The starting design is an antibody Fv that sits against the bacterial phosphoribosylformylglycinamidine synthase subunit PurS. Its heavy chain meets a patch of target loops, while its light chain extends from those loops across a strand and onto a helix.

Target sequence: MLKAYIDVTLKKSILDPQGTAVKEGLSKLGFEVETVRIGKHIEVTLNDMNRENAEKLIDEMCLKLLINPEIEVYSYRIEEE

Starting design: VH: QVQLQESGPGLVKPSETLSLTCTVSGFSVGSKFWHWVRQAPGKGLEWLGVIYPGGITNYNTPFTSRLTISVDTSKNQFSLKLSSVTAADTAVYYCARLNVKDDTHWGQGTLVTVSS VL: EIVLTQSPDFQSVTPKEKVTITCRASQSVIKNLHWYQQKPDQSPKLLIKHARFLASGIPSRFSGSGSGTDFTLTINSLEAEDAATYYCQQDFEDPYTFGQGTKLEIK

In silico complex, binder last:
Amino acid sequence: MLKAYIDVTLKKSILDPQGTAVKEGLSKLGFEVETVRIGKHIEVTLNDMNRENAEKLIDEMCLKLLINPEIEVYSYRIEEE
Amino acid sequence: QVQLQESGPGLVKPSETLSLTCTVSGFSVGSKFWHWVRQAPGKGLEWLGVIYPGGITNYNTPFTSRLTISVDTSKNQFSLKLSSVTAADTAVYYCARLNVKDDTHWGQGTLVTVSS
Amino acid sequence: EIVLTQSPDFQSVTPKEKVTITCRASQSVIKNLHWYQQKPDQSPKLLIKHARFLASGIPSRFSGSGSGTDFTLTINSLEAEDAATYYCQQDFEDPYTFGQGTKLEIK
Repeated sequence: MLKAYIDVTLKKSILDPQGTAVKEGLSKLGFEVETVRIGKHIEVTLNDMNRENAEKLIDEMCLKLLINPEIEVYSYRIEEE
Repeated sequence: QVQLQESGPGLVKPSETLSLTCTVSGFSVGSKFWHWVRQAPGKGLEWLGVIYPGGITNYNTPFTSRLTISVDTSKNQFSLKLSSVTAADTAVYYCARLNVKDDTHWGQGTLVTVSS
Repeated sequence: EIVLTQSPDFQSVTPKEKVTITCRASQSVIKNLHWYQQKPDQSPKLLIKHARFLASGIPSRFSGSGSGTDFTLTINSLEAEDAATYYCQQDFEDPYTFGQGTKLEIK
């Protein structure tokens, strides 16, 4: 079994209302930070396959469904389980 | 079935404003990202900018003071205005949807010549 | 801004041969790298999306590979209609940028 750990974040130029709201909340609590960005963590369990085929499949899932490529970027790692 | 069609004057005098319109079919213009790209004769492709849903724009750095991209939802169009043009702004201008999820869509391009 | 540098700028190749074009990014774009074909007086046409996936209707003789900063477009058995200029393009961040282009001629 292989497991992919996928992080999906907004592109730098895209406004992040959730991040802005969290930054404001942190400021009210006395934490001064420059920016806050909010993303998604997605975990996908795959059947046994070689690593190269698993990477191609994850890339395809991201392009077709898991991200909106207009506004999001992704990265991932794959581990054996 | 997305189609993009550029329209506007092919000749613009130096120091004046270049104005182009892209007519969109297949999508509502207000719900998508729309791009302008240009290509000087014999040269490469140059990204000019984008308008996001909600009307926020992002322009390539050399154009931030001269470029305006806007949307007209009633006509399902988006437009480009480039002020204070010179001969260096002579190019084929493309409107485009650059979302690779559904492949990209480009207009046919329109040549704009800046000349006296 | 992310600069994309293609190699070679120009190549003349015999039909049926394999052609390789490279694109190097000045910083990682992960897999946000796409390849376009442009013939004279035509709009750019998407060939490869997301480094490795064929766009709709593109022949299987085209392939792409790479991630991070180094990317390759391959044409395995060159055909006469493949004479064109090829561009890489990144959409990892604004501004979107294109490589300077690779002009491919067929002998």

All structures and binding changes described here are computed predictions, not measurements. Residues are numbered sequentially along each chain, not by an antibody scheme.

Heavy-chain Phe33 rests against target Ile14, Glu70 and Ile71, and heavy-chain Arg97 pairs with the same glutamate. On the helix, light-chain Lys31 and Arg52 form salt bridges with target Asp59, while CDR-L3 makes polar contacts with target Lys11, Lys12 and Ser13.

Trial 1 combines heavy-chain p.Phe33Lys in CDR-H1 with light-chain p.Lys31His in CDR-L1, replacing the ring against target Ile14, Glu70 and Ile71 and a charged partner of target Asp59. The pair is predicted to weaken binding greatly. No reliable bound arrangement emerges, so the new contacts are unknown, although lost nonpolar packing and lost charge pairing are both plausible causes.

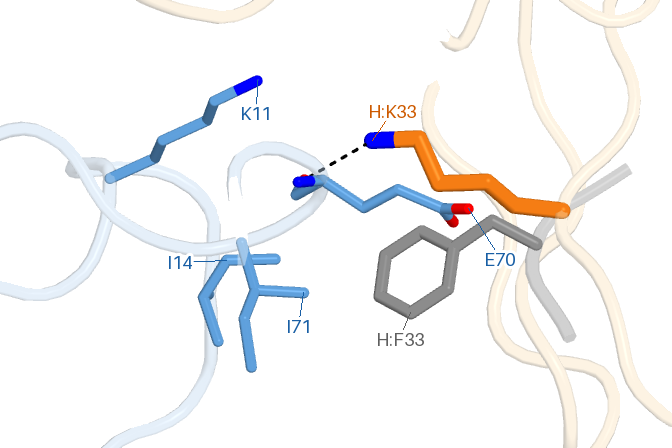
Heavy-chain p.Phe33Lys near target Lys11, Ile14, Glu70 and Ile71, with the old side chain gray, the new one orange and target residues blue. Only one of the repeated predictions is pictured each time, with dashes for its possible hydrogen bonds; a bond that most other predictions lack is treated as absent in the text.

Trial 2 makes heavy-chain p.Asn99Asp in CDR-H3, where the asparagine lies against target Glu70 and hydrogen-bonds to it. Predicted binding is essentially unchanged, and the starting design stays. The aspartate still touches Glu70 but puts a like charge beside it, and light-chain His50 loses contact with target Tyr74. The contacts do not explain why this is tolerated.

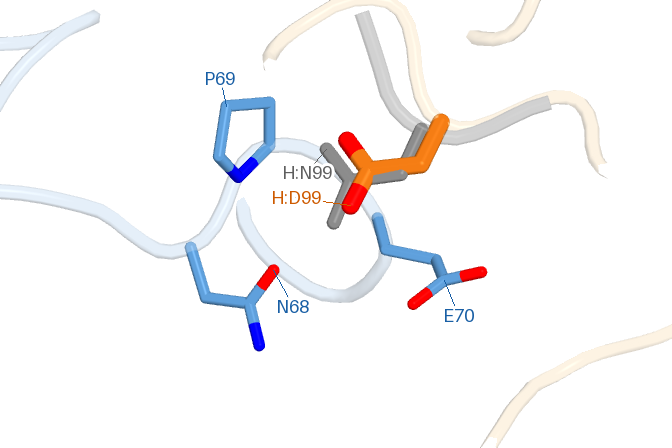
Heavy-chain p.Asn99Asp beside target Asn68, Pro69 and Glu70.

In trial 3, light-chain p.Phe53Lys replaces a CDR-L2 ring that lies across target Asp59, Glu60 and Leu63. This mutation is predicted to weaken binding. The lysine forms a salt bridge with Glu60 but gives up the rest of that surface, and light-chain Lys49 also leaves target Leu63. Broad coverage of the helix seems to be worth more than an added ion pair.

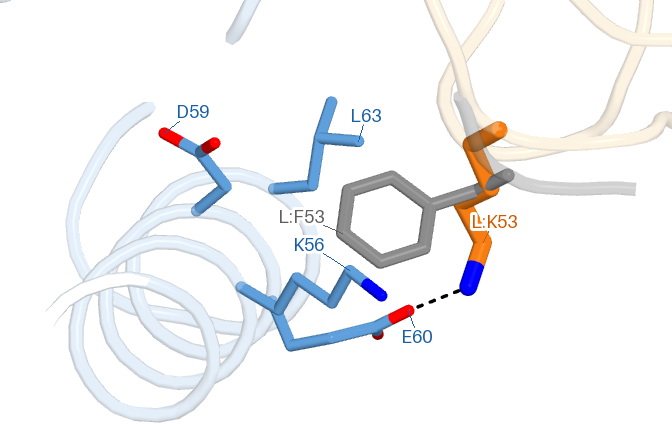
Light-chain p.Phe53Lys with target Lys56, Asp59, Glu60 and Leu63.

Trial 4 pairs heavy-chain p.Tyr52His with heavy-chain p.Asn99Asp, the mutation beside target Glu70. The CDR-H2 tyrosine hydrogen-bonds to target Ser13 and leans on Ile14. Together the mutations are predicted to strengthen binding, and both are carried forward. The histidine only grazes Ser13 and Ile14, the aspartate again sits near Glu70, and light-chain Lys49 and His50 lose contact with target Leu63 and Tyr74, respectively. Since the aspartate alone was neutral, the gain probably comes from the histidine or the combination, but the contacts do not account for it.

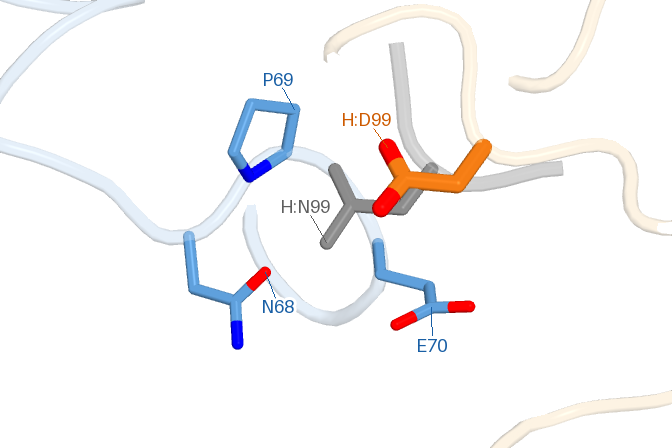
Heavy-chain p.Asn99Asp in trial 4, with target Asn68, Pro69 and Glu70.

Trial 5 introduces heavy-chain p.Phe33Arg, changing only the ring that meets target Ile14, Glu70 and Ile71. Relative to the best design so far, binding is predicted to weaken sharply. The arginine touches Glu70 and hydrogen-bonds to its backbone, but it loses the isoleucines and brings a positive charge near target Lys11. This site appears to need a hydrophobic side chain, which also fits the lysine result in trial 1.

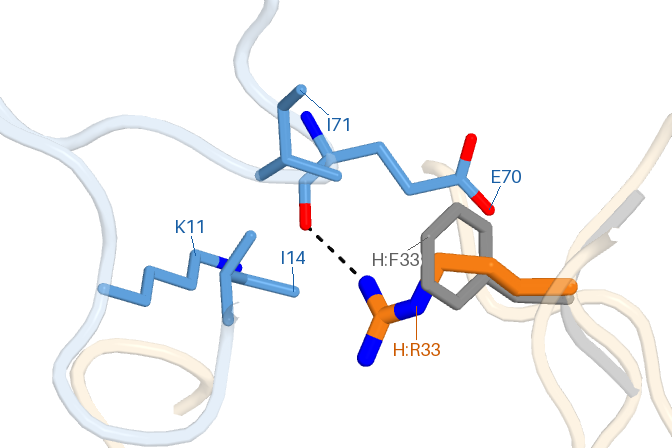
Heavy-chain p.Phe33Arg among target Lys11, Ile14, Glu70 and Ile71.

Trial 6 changes neighbors in CDR-L2 with light-chain p.Arg52Ser and p.Phe53Ile. The arginine touches target Lys56 and pairs with Asp59, while the phenylalanine now spans target Lys56, Asp59, Glu60 and Leu63. The prediction is weaker binding. Serine scarcely reaches Asp59, and isoleucine keeps the ring's contacts except Lys56. Light-chain Lys49 regains target Leu63, but light-chain Lys31 loses a hydrogen bond to target Tyr76. The smaller side chains probably hold the helix less well, though their effects cannot be separated.

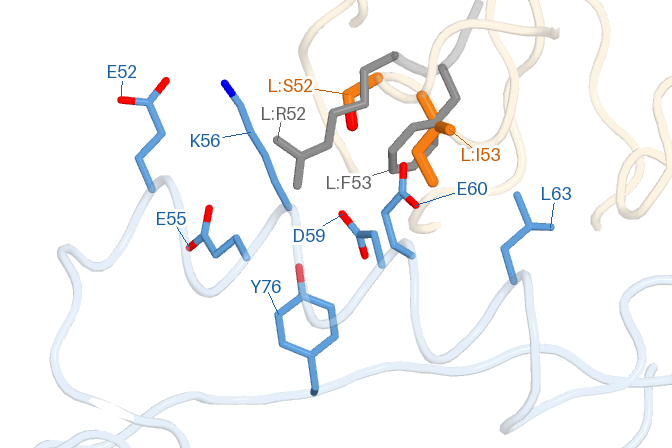
Light-chain p.Arg52Ser and p.Phe53Ile with target Lys56, Asp59, Glu60, Leu63 and Tyr76.

Trial 7 brings together heavy-chain p.His52Phe, heavy-chain p.Lys101Glu and light-chain p.Phe92Leu. The histidine brushes target Ser13 and Ile14, the lysine rests on target Pro69, and the phenylalanine covers target Val73. This set is predicted to weaken binding greatly. The new phenylalanine reaches Ile14 and the leucine retains Val73, but the glutamate makes only glancing contact with target Leu63 and Pro69. Packing is also lost between heavy-chain Phe33 and target Ile14, and between light-chain Lys31 and target Asp59, so some of the cost may be indirect.

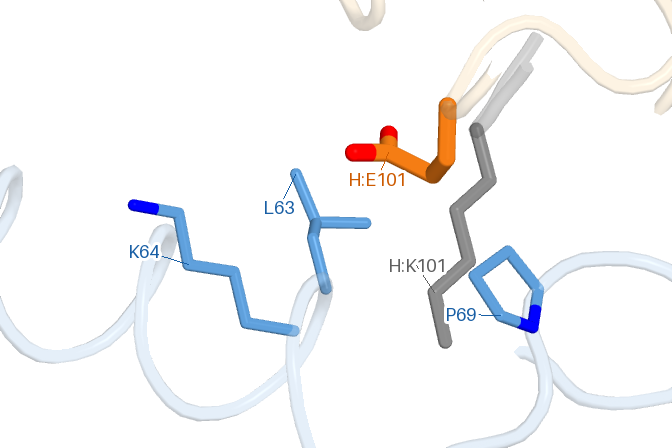
Heavy-chain p.Lys101Glu near target Leu63, Lys64 and Pro69.

In trial 8, heavy-chain p.Lys101Ile alone replaces the CDR-H3 lysine on target Pro69. Binding is predicted to weaken. The isoleucine keeps Pro69 and adds target Leu63, so packing does not explain the result. One possibility is that the lysine's positive charge suits a neighborhood that includes target Glu70, even without a direct salt bridge.

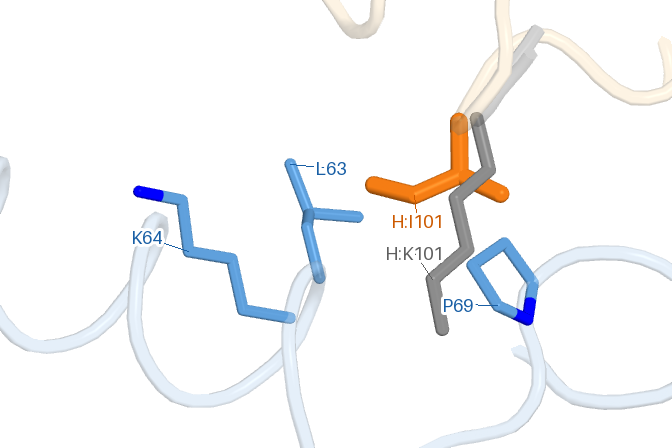
Heavy-chain p.Lys101Ile near target Leu63, Lys64 and Pro69.

Trial 9 tests light-chain p.Arg52Tyr at the arginine that lies along target Lys56 and pairs with Asp59. The mutation leaves predicted binding about level and is not kept. Tyrosine lies against both residues and hydrogen-bonds to Asp59, suggesting that a large, neutral hydrogen-bond donor can stand in for the charge here.

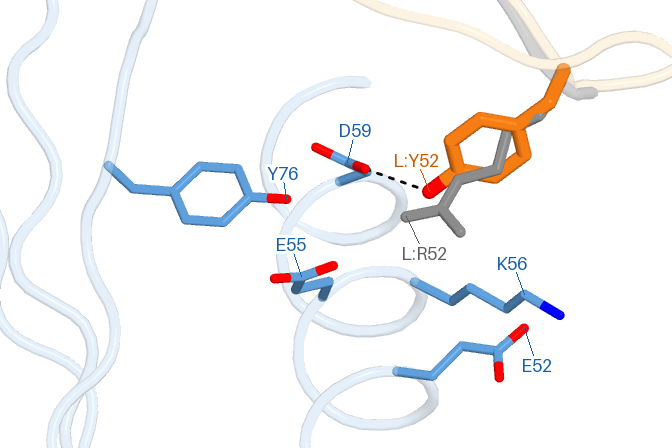
Light-chain p.Arg52Tyr with target Glu52, Glu55, Lys56, Asp59 and Tyr76.

Trial 10 combines heavy-chain p.Lys101Asp, at the contact with target Pro69, and light-chain p.Asn32Gln, at a CDR-L1 residue that skims target Lys11 and Val73. The combination is predicted to weaken binding. Aspartate keeps the Pro69 contact, while glutamine comes near target Lys11, Pro69, Glu72 and Val73 without settling on any. Neither mutation is isolated, but the result is consistent with a preference for positive charge at heavy-chain position 101.

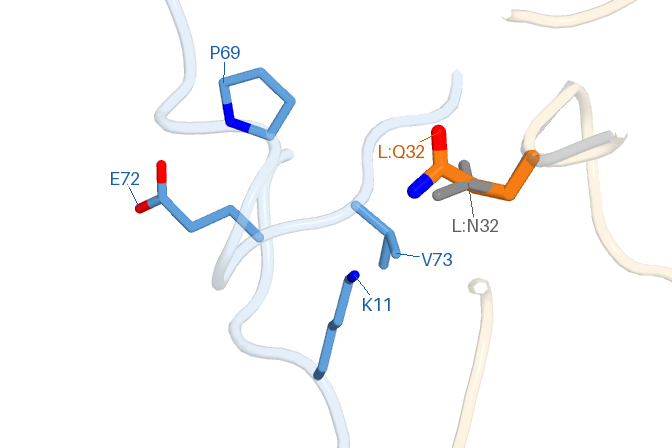
Light-chain p.Asn32Gln among target Lys11, Pro69, Glu72 and Val73.

Trial 11 makes heavy-chain p.Ser31Asp along with light-chain p.Phe92Met and p.Asp94Glu. The CDR-H1 serine has no stable target contact; in CDR-L3, the phenylalanine covers target Val73 and the aspartate touches and hydrogen-bonds to target Ser13. These mutations are predicted to strengthen binding, and all three enter the best design so far. Each new residue has the same contacts, or lack of them, as its predecessor. Flexible methionine may fit Val73 better, or the longer glutamate may reach Ser13 more comfortably, but the source of the gain is unresolved.

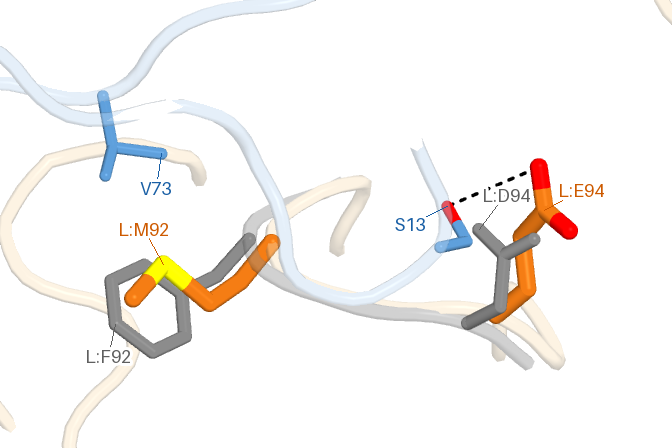
Light-chain p.Phe92Met and p.Asp94Glu with target Ser13 and Val73.

In trial 12, light-chain p.Ile30Arg replaces a CDR-L1 residue that hardly reaches target Tyr74. Binding is predicted to strengthen, and the mutation is carried forward. Arginine lies against Tyr74 and hydrogen-bonds to its backbone. The likely advantage is reach: a long side chain tipped with hydrogen-bond donors can engage this strand as a short, branched hydrocarbon cannot.

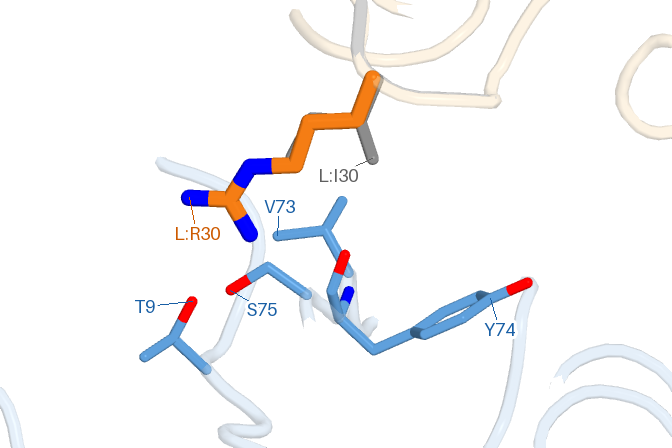
Light-chain p.Ile30Arg beside target Thr9, Val73, Tyr74 and Ser75.

Trial 13 joins light-chain p.Lys31His and p.Asp91Tyr. In the best design so far, the lysine pairs with target Asp59 and hydrogen-bonds to Tyr76, while the aspartate holds target Lys11 through a salt bridge and a backbone hydrogen bond. A large weakening of binding is predicted. Histidine sits against target Asp59, Tyr74 and Tyr76, the new tyrosine keeps the backbone bond, and light-chain His50 gains packing and a hydrogen bond with target Tyr74. These contacts apparently cannot make up for the lost salt bridges, though either mutation could dominate.

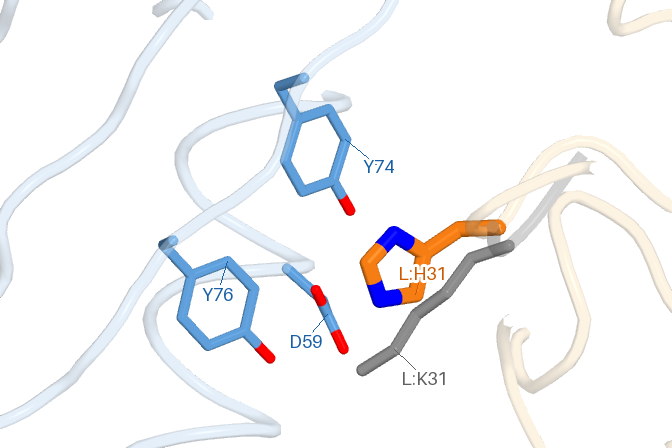
Light-chain p.Lys31His with target Asp59, Tyr74 and Tyr76.

Trial 14 reverses a CDR-H3 charge with heavy-chain p.Arg97Glu, at the salt bridge to target Glu70. The reversal is predicted to weaken binding. Glutamate now faces glutamate, and repulsion is the likely cost. Heavy-chain Lys32 takes up a salt bridge with target Glu70, which may cushion the loss.

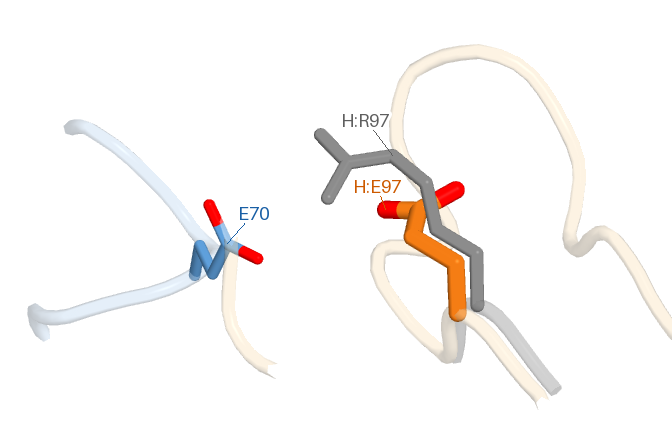
Heavy-chain p.Arg97Glu beside target Glu70.

Trial 15 applies light-chain p.Lys31Leu, p.Arg52Glu and p.Glu94Gln. The lysine and arginine pair with target Asp59 and also contact Tyr76 and Lys56, respectively, while the old glutamate hydrogen-bonds to target Ser13. Predicted binding weakens greatly. Leucine merely touches Asp59, the new glutamate has no lasting contact, and glutamine stays on Ser13 with a backbone hydrogen bond. Light-chain Phe53 loses target Lys56 and Asp59, and heavy-chain His52 loses target Ser13, although light-chain His50 gains target Pro69. Removing the positive charges around Asp59 is a plausible cause, but is not tested separately.

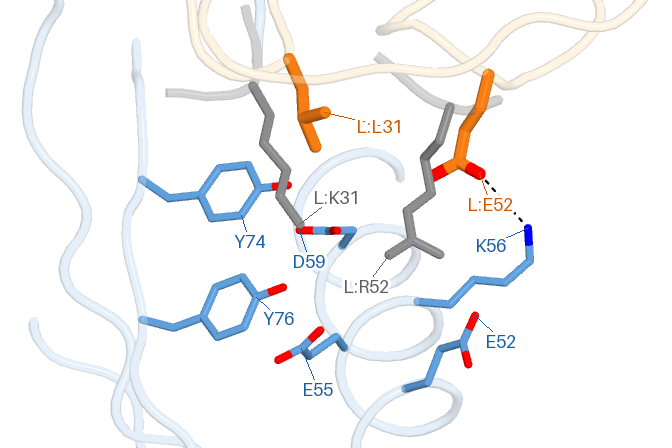
Light-chain p.Lys31Leu and p.Arg52Glu with target Glu55, Lys56, Asp59, Tyr74 and Tyr76.

Trial 16 makes light-chain p.Lys31Asn, p.His50Met and p.Phe53Asp. The lysine bonds to target Asp59 and Tyr76, the histidine rests on target Leu63, and the phenylalanine spans the helix from Lys56 to Leu63. This variant is predicted to bind more weakly. Asparagine hydrogen-bonds to target Asp59 and Tyr74, methionine and aspartate touch only Leu63, and heavy-chain Val100 and Lys101 pick up packing against target Pro69. The lost salt bridge and reduced helix coverage may both contribute.

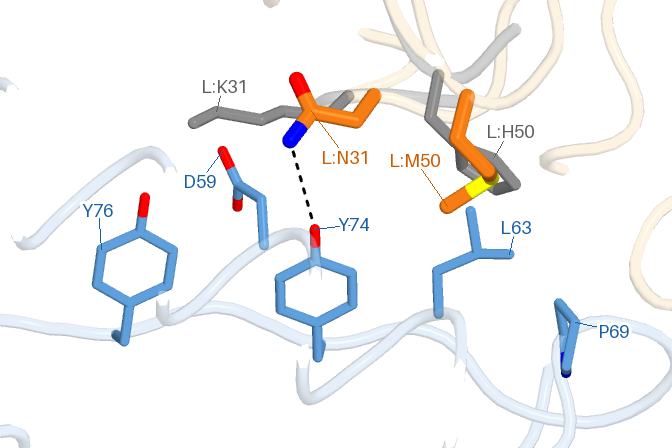
Light-chain p.Lys31Asn and p.His50Met with target Asp59, Leu63, Pro69, Tyr74 and Tyr76.

Trial 17 combines heavy-chain p.Asp99Asn with light-chain p.Arg30Glu. The aspartate sits against target Glu70, and the arginine lies on target Tyr74 and bonds to its backbone. The pair is predicted to weaken binding. Asparagine keeps the Glu70 contact without the like charge, while the new glutamate only brushes target Val73 and Tyr74. Trials 2 and 12 suggest that losing the arginine is the larger cost, since a charged glutamate cannot donate its hydrogen bond.

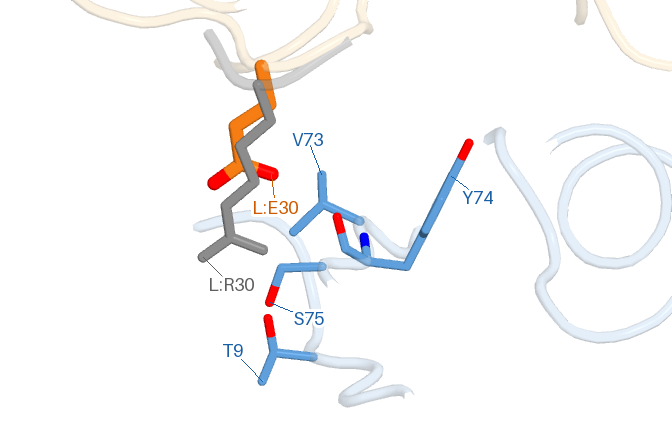
Light-chain p.Arg30Glu beside target Thr9, Val73, Tyr74 and Ser75.

The best design overall is that of trial 12, which has a confidently modelled interface and is predicted to bind far more strongly than the start. It carries heavy-chain p.Ser31Asp, p.Tyr52His and p.Asn99Asp, and light-chain p.Ile30Arg, p.Phe92Met and p.Asp94Glu.

Final design: VH: QVQLQESGPGLVKPSETLSLTCTVSGFSVGDKFWHWVRQAPGKGLEWLGVIHPGGITNYNTPFTSRLTISVDTSKNQFSLKLSSVTAADTAVYYCARLDVKDDTHWGQGTLVTVSS VL: EIVLTQSPDFQSVTPKEKVTITCRASQSVRKNLHWYQQKPDQSPKLLIKHARFLASGIPSRFSGSGSGTDFTLTINSLEAEDAATYYCQQDMEEPYTFGQGTKLEIK

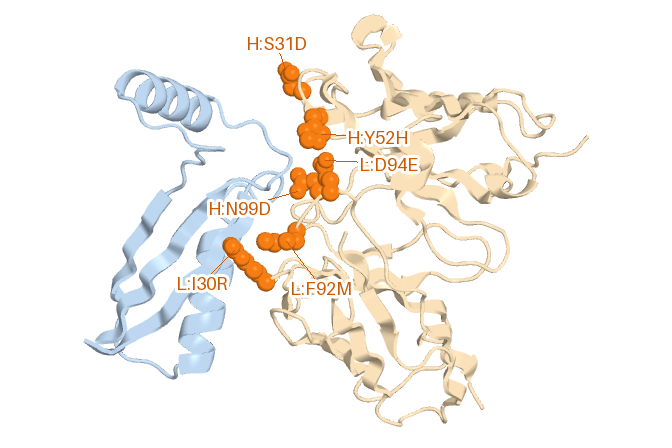
The whole final complex, with the target pale blue, the binder pale orange and side chains that differ from the start shown as orange spheres.

Against the target's loops, the predictions favor a hydrophobic ring at heavy-chain position 33 for target Ile14 and Ile71, arginine at heavy-chain 97 for target Glu70, and lysine at heavy-chain 101 near target Pro69. They also support acidic residues at light-chain 91, 93 and 94 facing target Lys11, Lys12 and Ser13, along with heavy-chain His52 and light-chain Met92, although none of these is tested alone.

Along the helix and strand, the predictions favor lysine at light-chain 31 for target Asp59, a large hydrogen-bond donor such as arginine or tyrosine at light-chain 52, a broad aromatic side chain at light-chain 53, and arginine at light-chain 30 to reach the backbone of target Tyr74. They argue against replacing the rings at heavy-chain 33 and light-chain 53 with charged residues, stripping positive charge from around target Asp59 and Glu70, and assuming that extra packing will repay a lost charge.